# A minibinder interface on a Bacillota DUF protein

A tyrosine projects from a β-strand of the target, amid a surface of hydrophobic patches and charged side chains. The target is a domain of unknown function (DUF) from Bacillota, annotated from an E. rectale gene description, and its partner is a 64-residue, three-helix minibinder. All structures and binding outcomes here are computed rather than measured.

Target sequence: MTKTSDFDDKVNYSGDYKGNYSGDYRDNYSSDYSATGYARLAKSLIDIVKEQQAKLGYRKEIVRLYYPLSTLRHFFECAGADNKIATGMISEQQMLEILAPNNLPKQLTDTIGEIKVTAKNERFCIEIPPEGSEYVHENTADNEFISELIALVGTHGCTMEQITELFYKYSDNIEKKDMQNGEFDCYIRFLNEPDDTYYYCFHDEGCHIIYHRFLPQDYADFGF

Starting binder: MIENITKEELAEAMQKIRDQAMADGPDKESLLKGYQEARAYKDAITDPEMRLLALYYIYWLFQQ

Folding the sequences together gives this model.
């Protein structure tokens, strides 16, 4: 029998194990946040800020992140999530209410701080306070794949073949496709582990290959 | 030509361009104008490492 899982992943995540079979309401409260749109949003905010700090360096500063409504809908309309809104289409105004200060769970504000959210034309600006930038810097582990990717693309003479091999180092299950009609030459994504969330888009600027990664809804909205 | 820009000066310039685009909008037209201005600023930078950093700022500030 071929070993089908890395042993490290199994050990890390037994925390929800206790009480789930008994219908314990304490497990429901814990699972409720971790399955909510707020938890998915917080994870996305932290992940994007961590990548920004790896690319540009850490600064204790206000960070503004921009999301289309479709990305935020994805966070809050996911099947099996504990949604405070019906599974219908969440409007811009409903999303502003979901993200209003008095509705933000403490678990979110304890990590990235008291965010400020504005919206116009179905685009949301989420402003993270300097305390949130600091939290990410001090309390979030580096992503090994992202660290290696940034180091590789910073190397003189980096090729797309080297980048593709880096993806294969982390997964046998990737998708790579040419992009002939935009700012980018191609994308690569993981179809499963370690991260099936992003499209990693690459462009050869001559001296460097650069990348930017998009959430799927942002990628679909990309129209250059 | 921009020959001796520091990381701090680059960050401030890019943020200023973004802030102006947000003040004008933030609609697609205003953001596109800001993006084009930021790319023009990047093209004036002579140091290849600073141009790479400028591209990361542009994508960070305009393409998320």
């Amino acid at each position: 029998m071929t070993k089908t899982s890395d042993f490290d992943d199994k050990v890390n995540y037994s925390g929800d194990y206790k009480g789930n079979y008994s219908g314990d309401y304490r497990d429901n409260y814990s699972s409720d946040y971790s399955a909510t749109g707020y938890a998915r949003l917080a994870k996305s905010l932290i992940d994007i800020v961590k990548e920004q700090q790896a690319k540009l360096g850490y600064r204790k500063e206000i960070v503004r992140l921009y999301y289309p409504l479709s990305t935020l809908r994805h966070f809050f309309e996911c099947a099996g999530a504990d949604n405070k809104i019906a599974t219908g289409m969440i409007s811009e105004q409903q999303m502003l209410e979901i993200l209003a200060p008095n509705n933000l769970p403490k678990q979110l504000t304890d990590t990235i701080g008291e965010i400020k959210v504005t919206a116009k034309n179905e685009r949301f600006c989420i402003e993270i306070p300097p305390e949130g930038s600091e939290y990410v810097h001090e309390n979030t582990a580096d992503n090994e794949f992202i660290s290696e990717l940034i180091a590789l693309v910073g190397t003189h003479g980096c090729t797309m073949e080297q980048i593709t091999e880096l993806f294969y180092k982390y997964s046998d299950n990737i998708e790579k496709k040419d992009m002939q009609n935009g700012e980018f030459d191609c994308y690569i994504r993981f179809l499963n582990e370690p991260d099936d969330t992003y499209y990693y888009c690459f462009h050869d600027e001559g001296c460097h290959i650069i990348y930017h990664r998009f959430l799927p809804q942002d990628y679909a909205d990309f129209g250059f | 030509m921009i020959e001796n820009i520091t990381k701090e000066e680059l960050a401030e310039a890019m943020q200023k361009i973004r802030d102006q685009a947000m003040a004008d909008g933030p609609d697609k037209e205003s953001l596109l104008k800001g993006y084009q201005e930021a790319r023009a600023y990047k093209d004036a930078i002579t140091d290849p490492e600073m141009r790479l950093l400028a591209l990361y700022y542009i994508y960070w500030l305009f393409q998320q």

Each design carries one or more swaps and is compared with the parent sequence, the best binder up to that point.

## Helix 3 against the target's helix and sheet

If we introduce W60Y, predicted binding becomes far tighter. The tryptophan, on binder helix 3, rests against target I48, Q52, L56, V63 and L65. Tyrosine keeps I48 and Q52, trades the others for E51, K55 and H212, and hydrogen bonds to E51 and K55. A ring tipped with a hydroxyl probably suits this partly polar site, although a new salt bridge between binder D19 and target R64 may also help. The swap is carried forward.

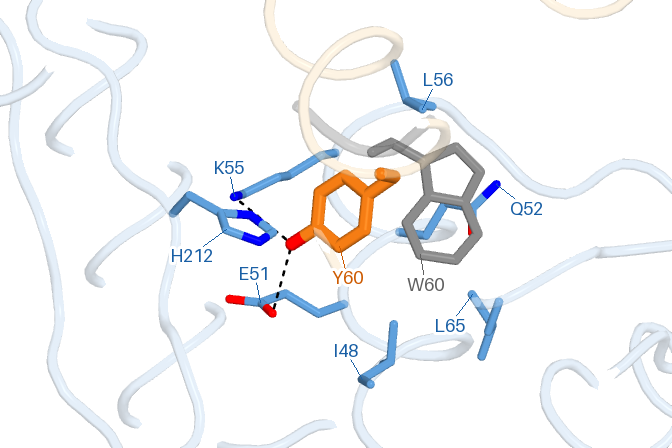
W60Y among target I48, E51, Q52, K55 and H212, with the old side chain gray, the new one orange and target residues blue. Here and below, any dashes link polar atoms that lie close in one sampled model; some don't hold up in repeat predictions, and the text doesn't count them.

In terms of predicted binding, L52V is an improvement over the parent sequence. Leucine at this helix 3 position touches only target H208 in the parent, whereas valine meets both H208 and I210. The shorter, branched side chain may fit closer to the sheet, even though neighboring binder L53 loses touch with target L56. V52 is retained.

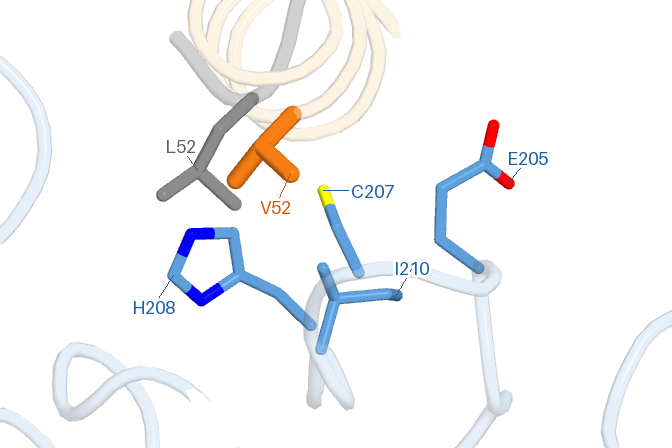
L52V beside target E205, C207, H208 and I210.

## The first binder loop and its flanking helices

The modelled effect of P26W+Q63F on binding is strongly unfavorable. In the loop after helix 1, binder P26 nestles against target Y66, A119, K120, F124 and C125. Tryptophan leaves Y66 and adds T118 and R123, while binder D24 and D27 lose contacts with target K120. Near the binder's C-terminus, F63 extends the glutamine's contact with target F222 to H212, F214 and F224. Replacing a rigid proline with a bulky ring may distort the loop, but neither swap is tested alone. Both are dropped.

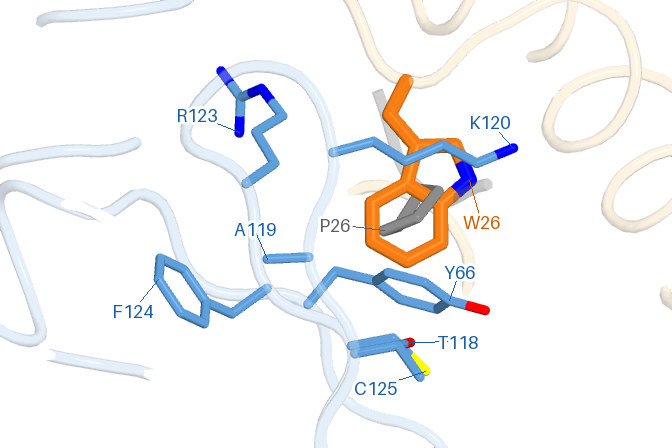
P26W with target Y66, T118, A119, K120, R123, F124 and C125.

With M22V+D24W introduced on helix 1, we expect much looser binding. Binder M22 lies against target Y66, which the shorter valine scarcely reaches. The backbone hydrogen bond from binder D24 to target K120 gives way to a glancing contact from tryptophan. Either loss could loosen this end of the helix, and the parent sequence stands.

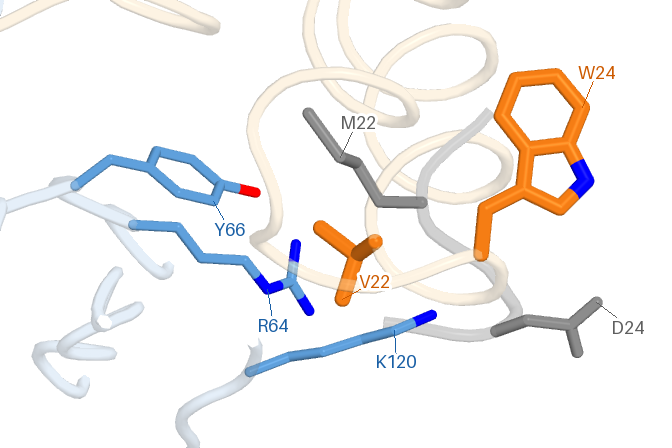
M22V+D24W near target R64, Y66 and K120.

For computed binding, D24K+R39K is neither a gain nor a loss. Binder K24 keeps the hydrogen bond to target K120 despite the charge reversal, presumably because the bond uses the backbone. On helix 2, K39 preserves the arginine's salt bridge to target E183. The pair is not adopted.

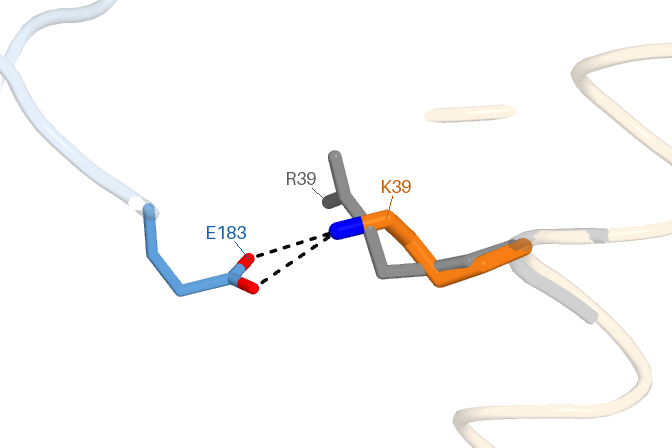
R39K next to target E183.

K28E has a strongly unfavorable predicted effect on binding. The lysine, on binder helix 2, rests against target R123 and engages target D221 through both a salt bridge and a hydrogen bond to its backbone. Glutamate holds no lasting contact, probably because D221 repels it. Nearby, binder D24 loses its bond to target K120 and binder P26 leaves target Y66, suggesting that the lysine helps position the loop. K28 stays.

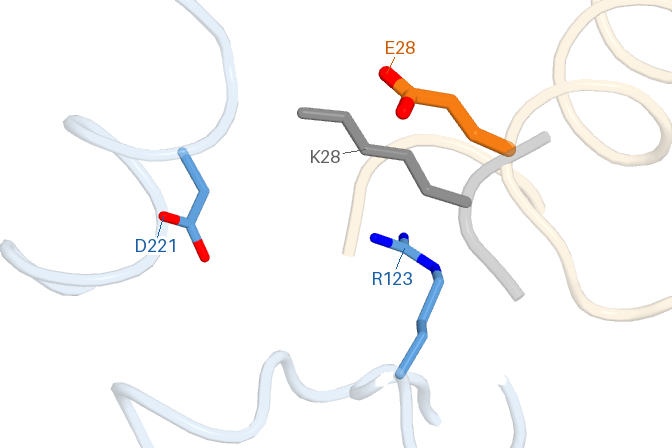
K28E with target R123 and D221.

If we introduce E8V+D27K, modelled binding is far weaker. On helix 1, binder E8 forms a salt bridge with target R59, which valine only grazes. In the loop, binder D27 touches target N121 and pairs with target K120, whereas lysine finds no stable partner. The salt bridge from binder D19 to target R64 and the contact of binder M22 with target Y66 also disappear. Repulsion between K27 and target K120 is a plausible cause, though this design does not isolate it. Neither swap is kept.

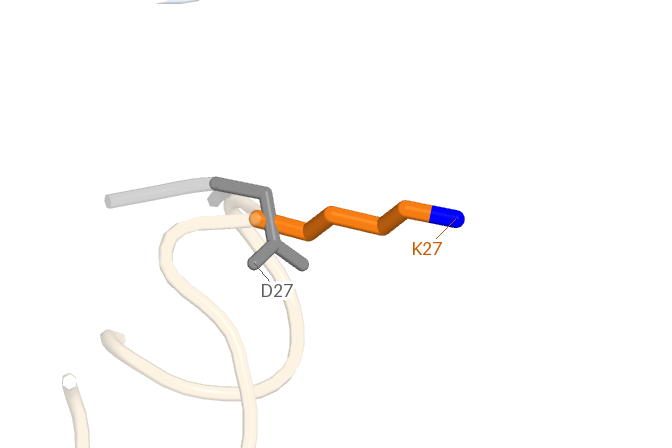
D27K, with the parent binder laid onto the new pose.

## Charged contacts on helices 1 and 3

In predicted binding, R51K is level with the parent sequence. The arginine on binder helix 3 forms a salt bridge with target E205, while the shorter lysine makes no persistent contact. That bridge appears to contribute little, and the parent is unchanged.

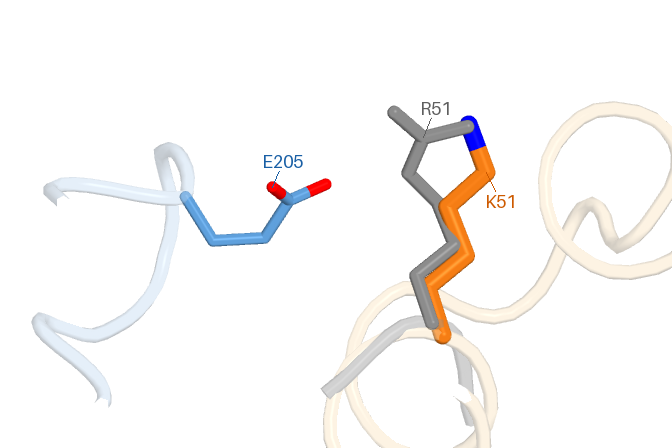
R51K near target E205.

E8L has essentially no computed effect on binding. Leucine gives up the salt bridge to target R59 and only brushes that residue. Elsewhere, binder Y35 gains contact with target F224, and binder Y56 gains a hydrogen bond to the backbone of target Y211. The bridge thus seems dispensable, which points toward D27K as the costlier part of E8V+D27K, although valine and leucine need not behave alike in a helix. E8 is kept.

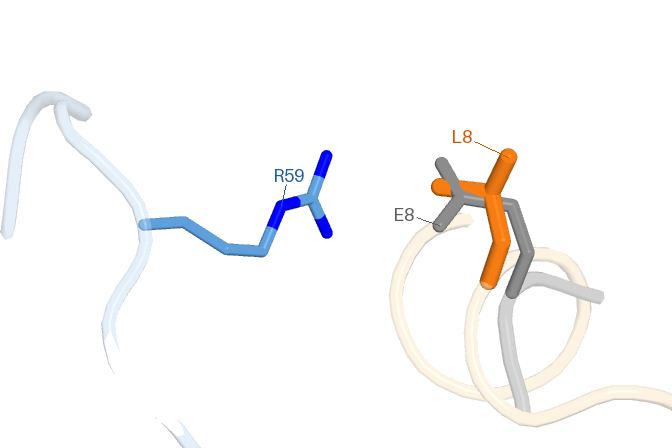
E8L beside target R59.

## The C-terminal region and the target's strands

Introducing Y60L gives looser predicted binding. Binder Y60 contacts target I48, Q52, K55 and H212 and hydrogen bonds to E51 and K55. Leucine reaches only target Q52 and L56, and its side chain cannot form hydrogen bonds. Together with the tryptophan comparison, this suggests that the site rewards tyrosine's reach and hydroxyl more than hydrophobicity alone. Y60 remains.

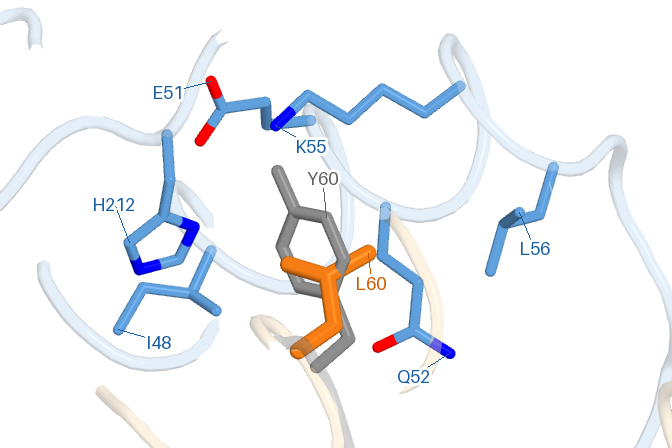
Y60L among target I48, E51, Q52, K55, L56 and H212.

In terms of modelled binding, R18Q+Q63M is a step forward from the parent sequence. On helix 1, binder R18 lies against target Y66 but brings its positive charge close to target R64. Neutral glutamine keeps the Y66 contact, settles against R64 and hydrogen bonds to its backbone. At binder position 63, methionine retains target F222 and adds F214. Relief of charge repulsion and better packing against aromatic rings are both plausible, and their shares cannot be separated. Both swaps enter the parent sequence.

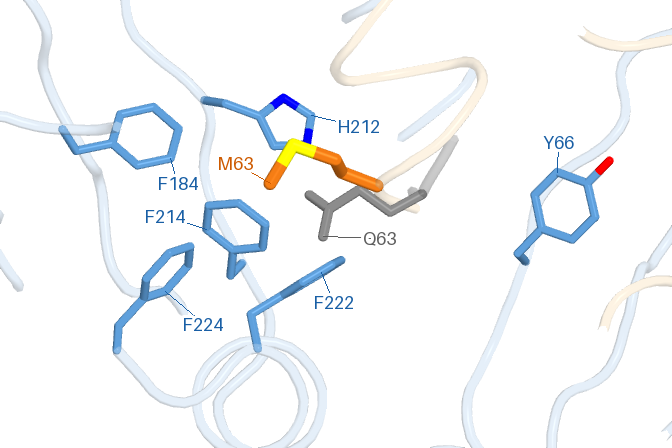
Q63M with target Y66, F184, H212, F214, F222 and F224.

## Helices 2 and 3 along the target's loops and sheet

The predicted effect of Y35R on binding is neutral. The tyrosine on binder helix 2 hydrogen bonds to target E183. Arginine could in principle pair with that glutamate, but in the model it merely skims target F222. The hydrogen bond seems expendable, perhaps because binder R39 also engages E183. The swap is set aside.

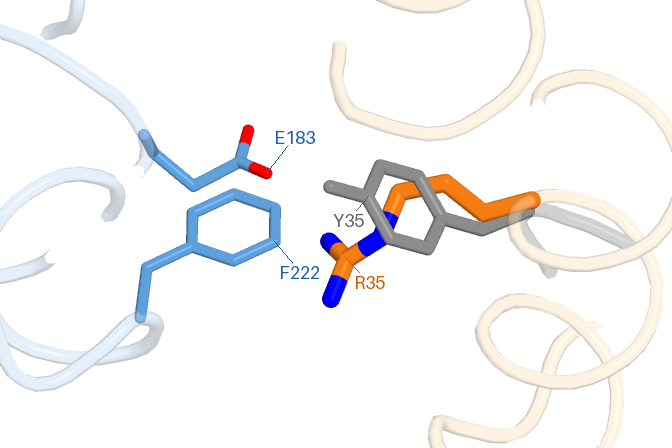
Y35R near target E183 and F222.

If we introduce E49D, computed binding holds steady. Binder E49, early in helix 3, hydrogen bonds to target H208, which the shorter aspartate hardly reaches. The bond from binder Y56 to the backbone of target Y211 also lapses, so neither appears essential. The parent keeps E49.

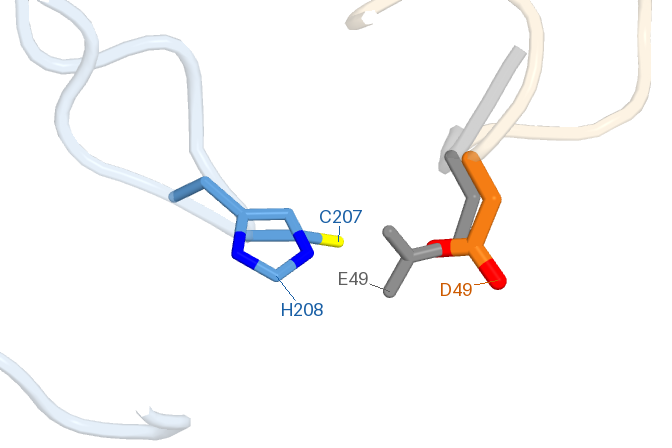
E49D beside target C207 and H208.

For expected binding, K42R is neither better nor worse than the parent sequence. Both side chains form a salt bridge from helix 2 to target E205, consistent with either positive group serving here. Binder E8 gains a bridge to target R59 while binder E49 and Y56 lose hydrogen bonds, with no evident net effect. K42 is retained.

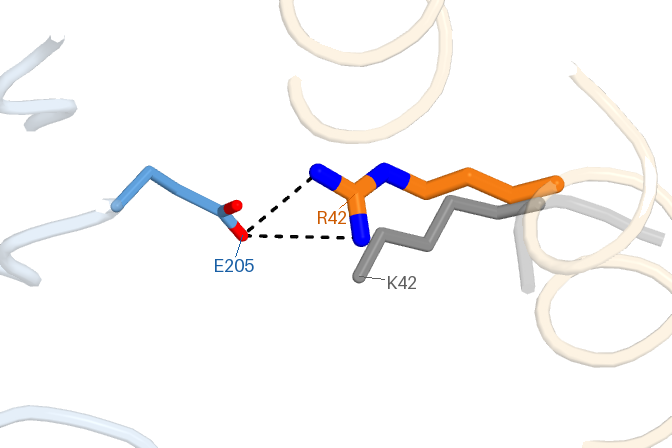
K42R next to target E205.

Y56K is unfavorable for predicted binding. From helix 3, binder Y56 spans target K55, L56 and I210 and bonds to the backbone of Y211. Lysine keeps only target L56, and binder Q18, L53 and Y60 each lose a contact as well. Because other designs shed the Y211 bond without penalty, the likelier causes are lost ring packing and a positive charge placed near target K55. The swap is discarded.

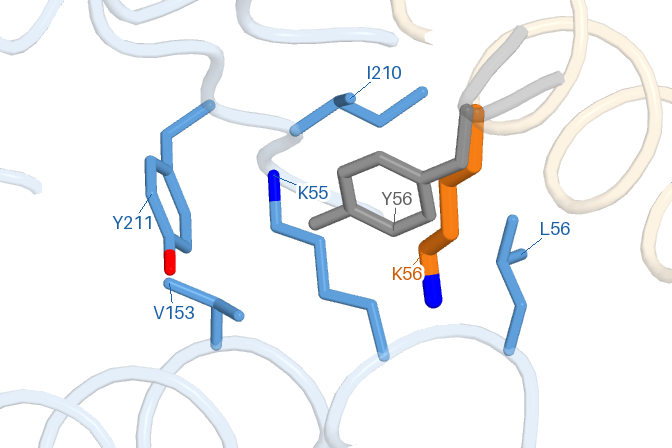
Y56K among target K55, L56, V153, I210 and Y211.

With Y59N introduced, we expect about the same binding. Binder Y59, on helix 3, covers target F184, I210 and H212, whereas asparagine touches only H212. The contacts do not explain why losing this much packing is tolerated. The swap is not carried forward.

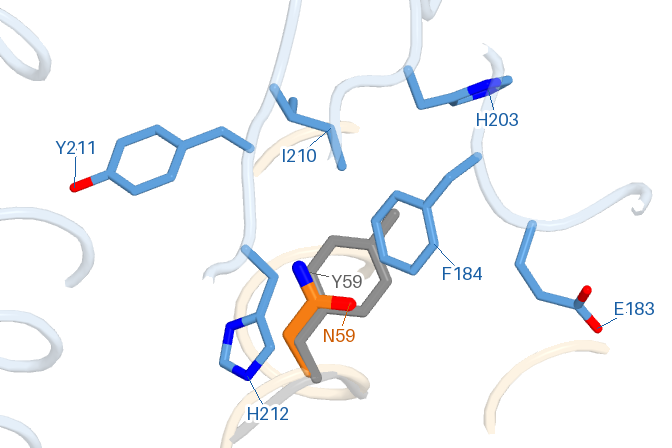
Y59N with target F184, H203, I210, Y211 and H212.

## The whole interface

The best design overall is R18Q+L52V+W60Y+Q63M. It is predicted to bind far better than the starting binder, and its interface is modelled with confidence.

Final binder: MIENITKEELAEAMQKIQDQAMADGPDKESLLKGYQEARAYKDAITDPEMRVLALYYIYYLFMQ

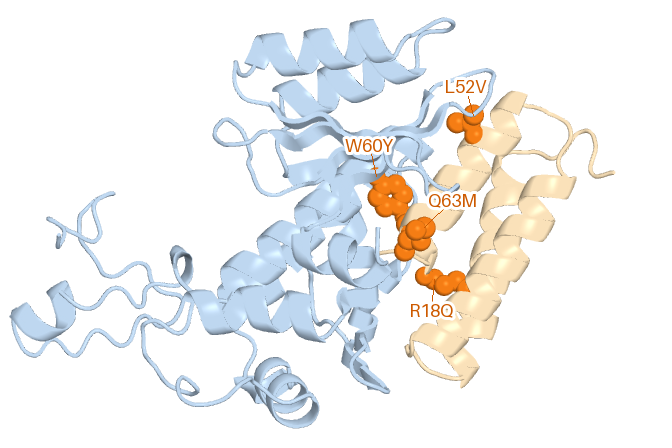
The final complex, with the target pale blue, the binder pale orange and side chains that differ from the start as orange spheres.

The predictions favor a binder that lays helix 3 between the target's helix and sheet. Position 60 does best with tyrosine, which can both pack and hydrogen bond at target E51 and K55, and less well with tryptophan or leucine. Position 56 prefers tyrosine to lysine, and position 52 prefers compact valine to leucine beside target H208 and I210. A neutral polar residue at 18, near target R64, and a flexible hydrophobic one at 63, against target F214 and F222, are favored as a pair.

Around the first loop, the predictions favor keeping lysine at 28, opposite target D221, and avoiding an acid there. Paired swaps suggest, less directly, keeping M22 and P26 against target Y66 and an acidic residue at 27 beside target K120, while avoiding tryptophan at 24 and 26. Binder positions 8, 35, 39, 42, 49, 51 and 59 each accept a substitution with little predicted change. Salt bridges and aromatic contacts therefore appear unequal in value, and the clearest modelled dependence is on binder K28, Y56 and Y60.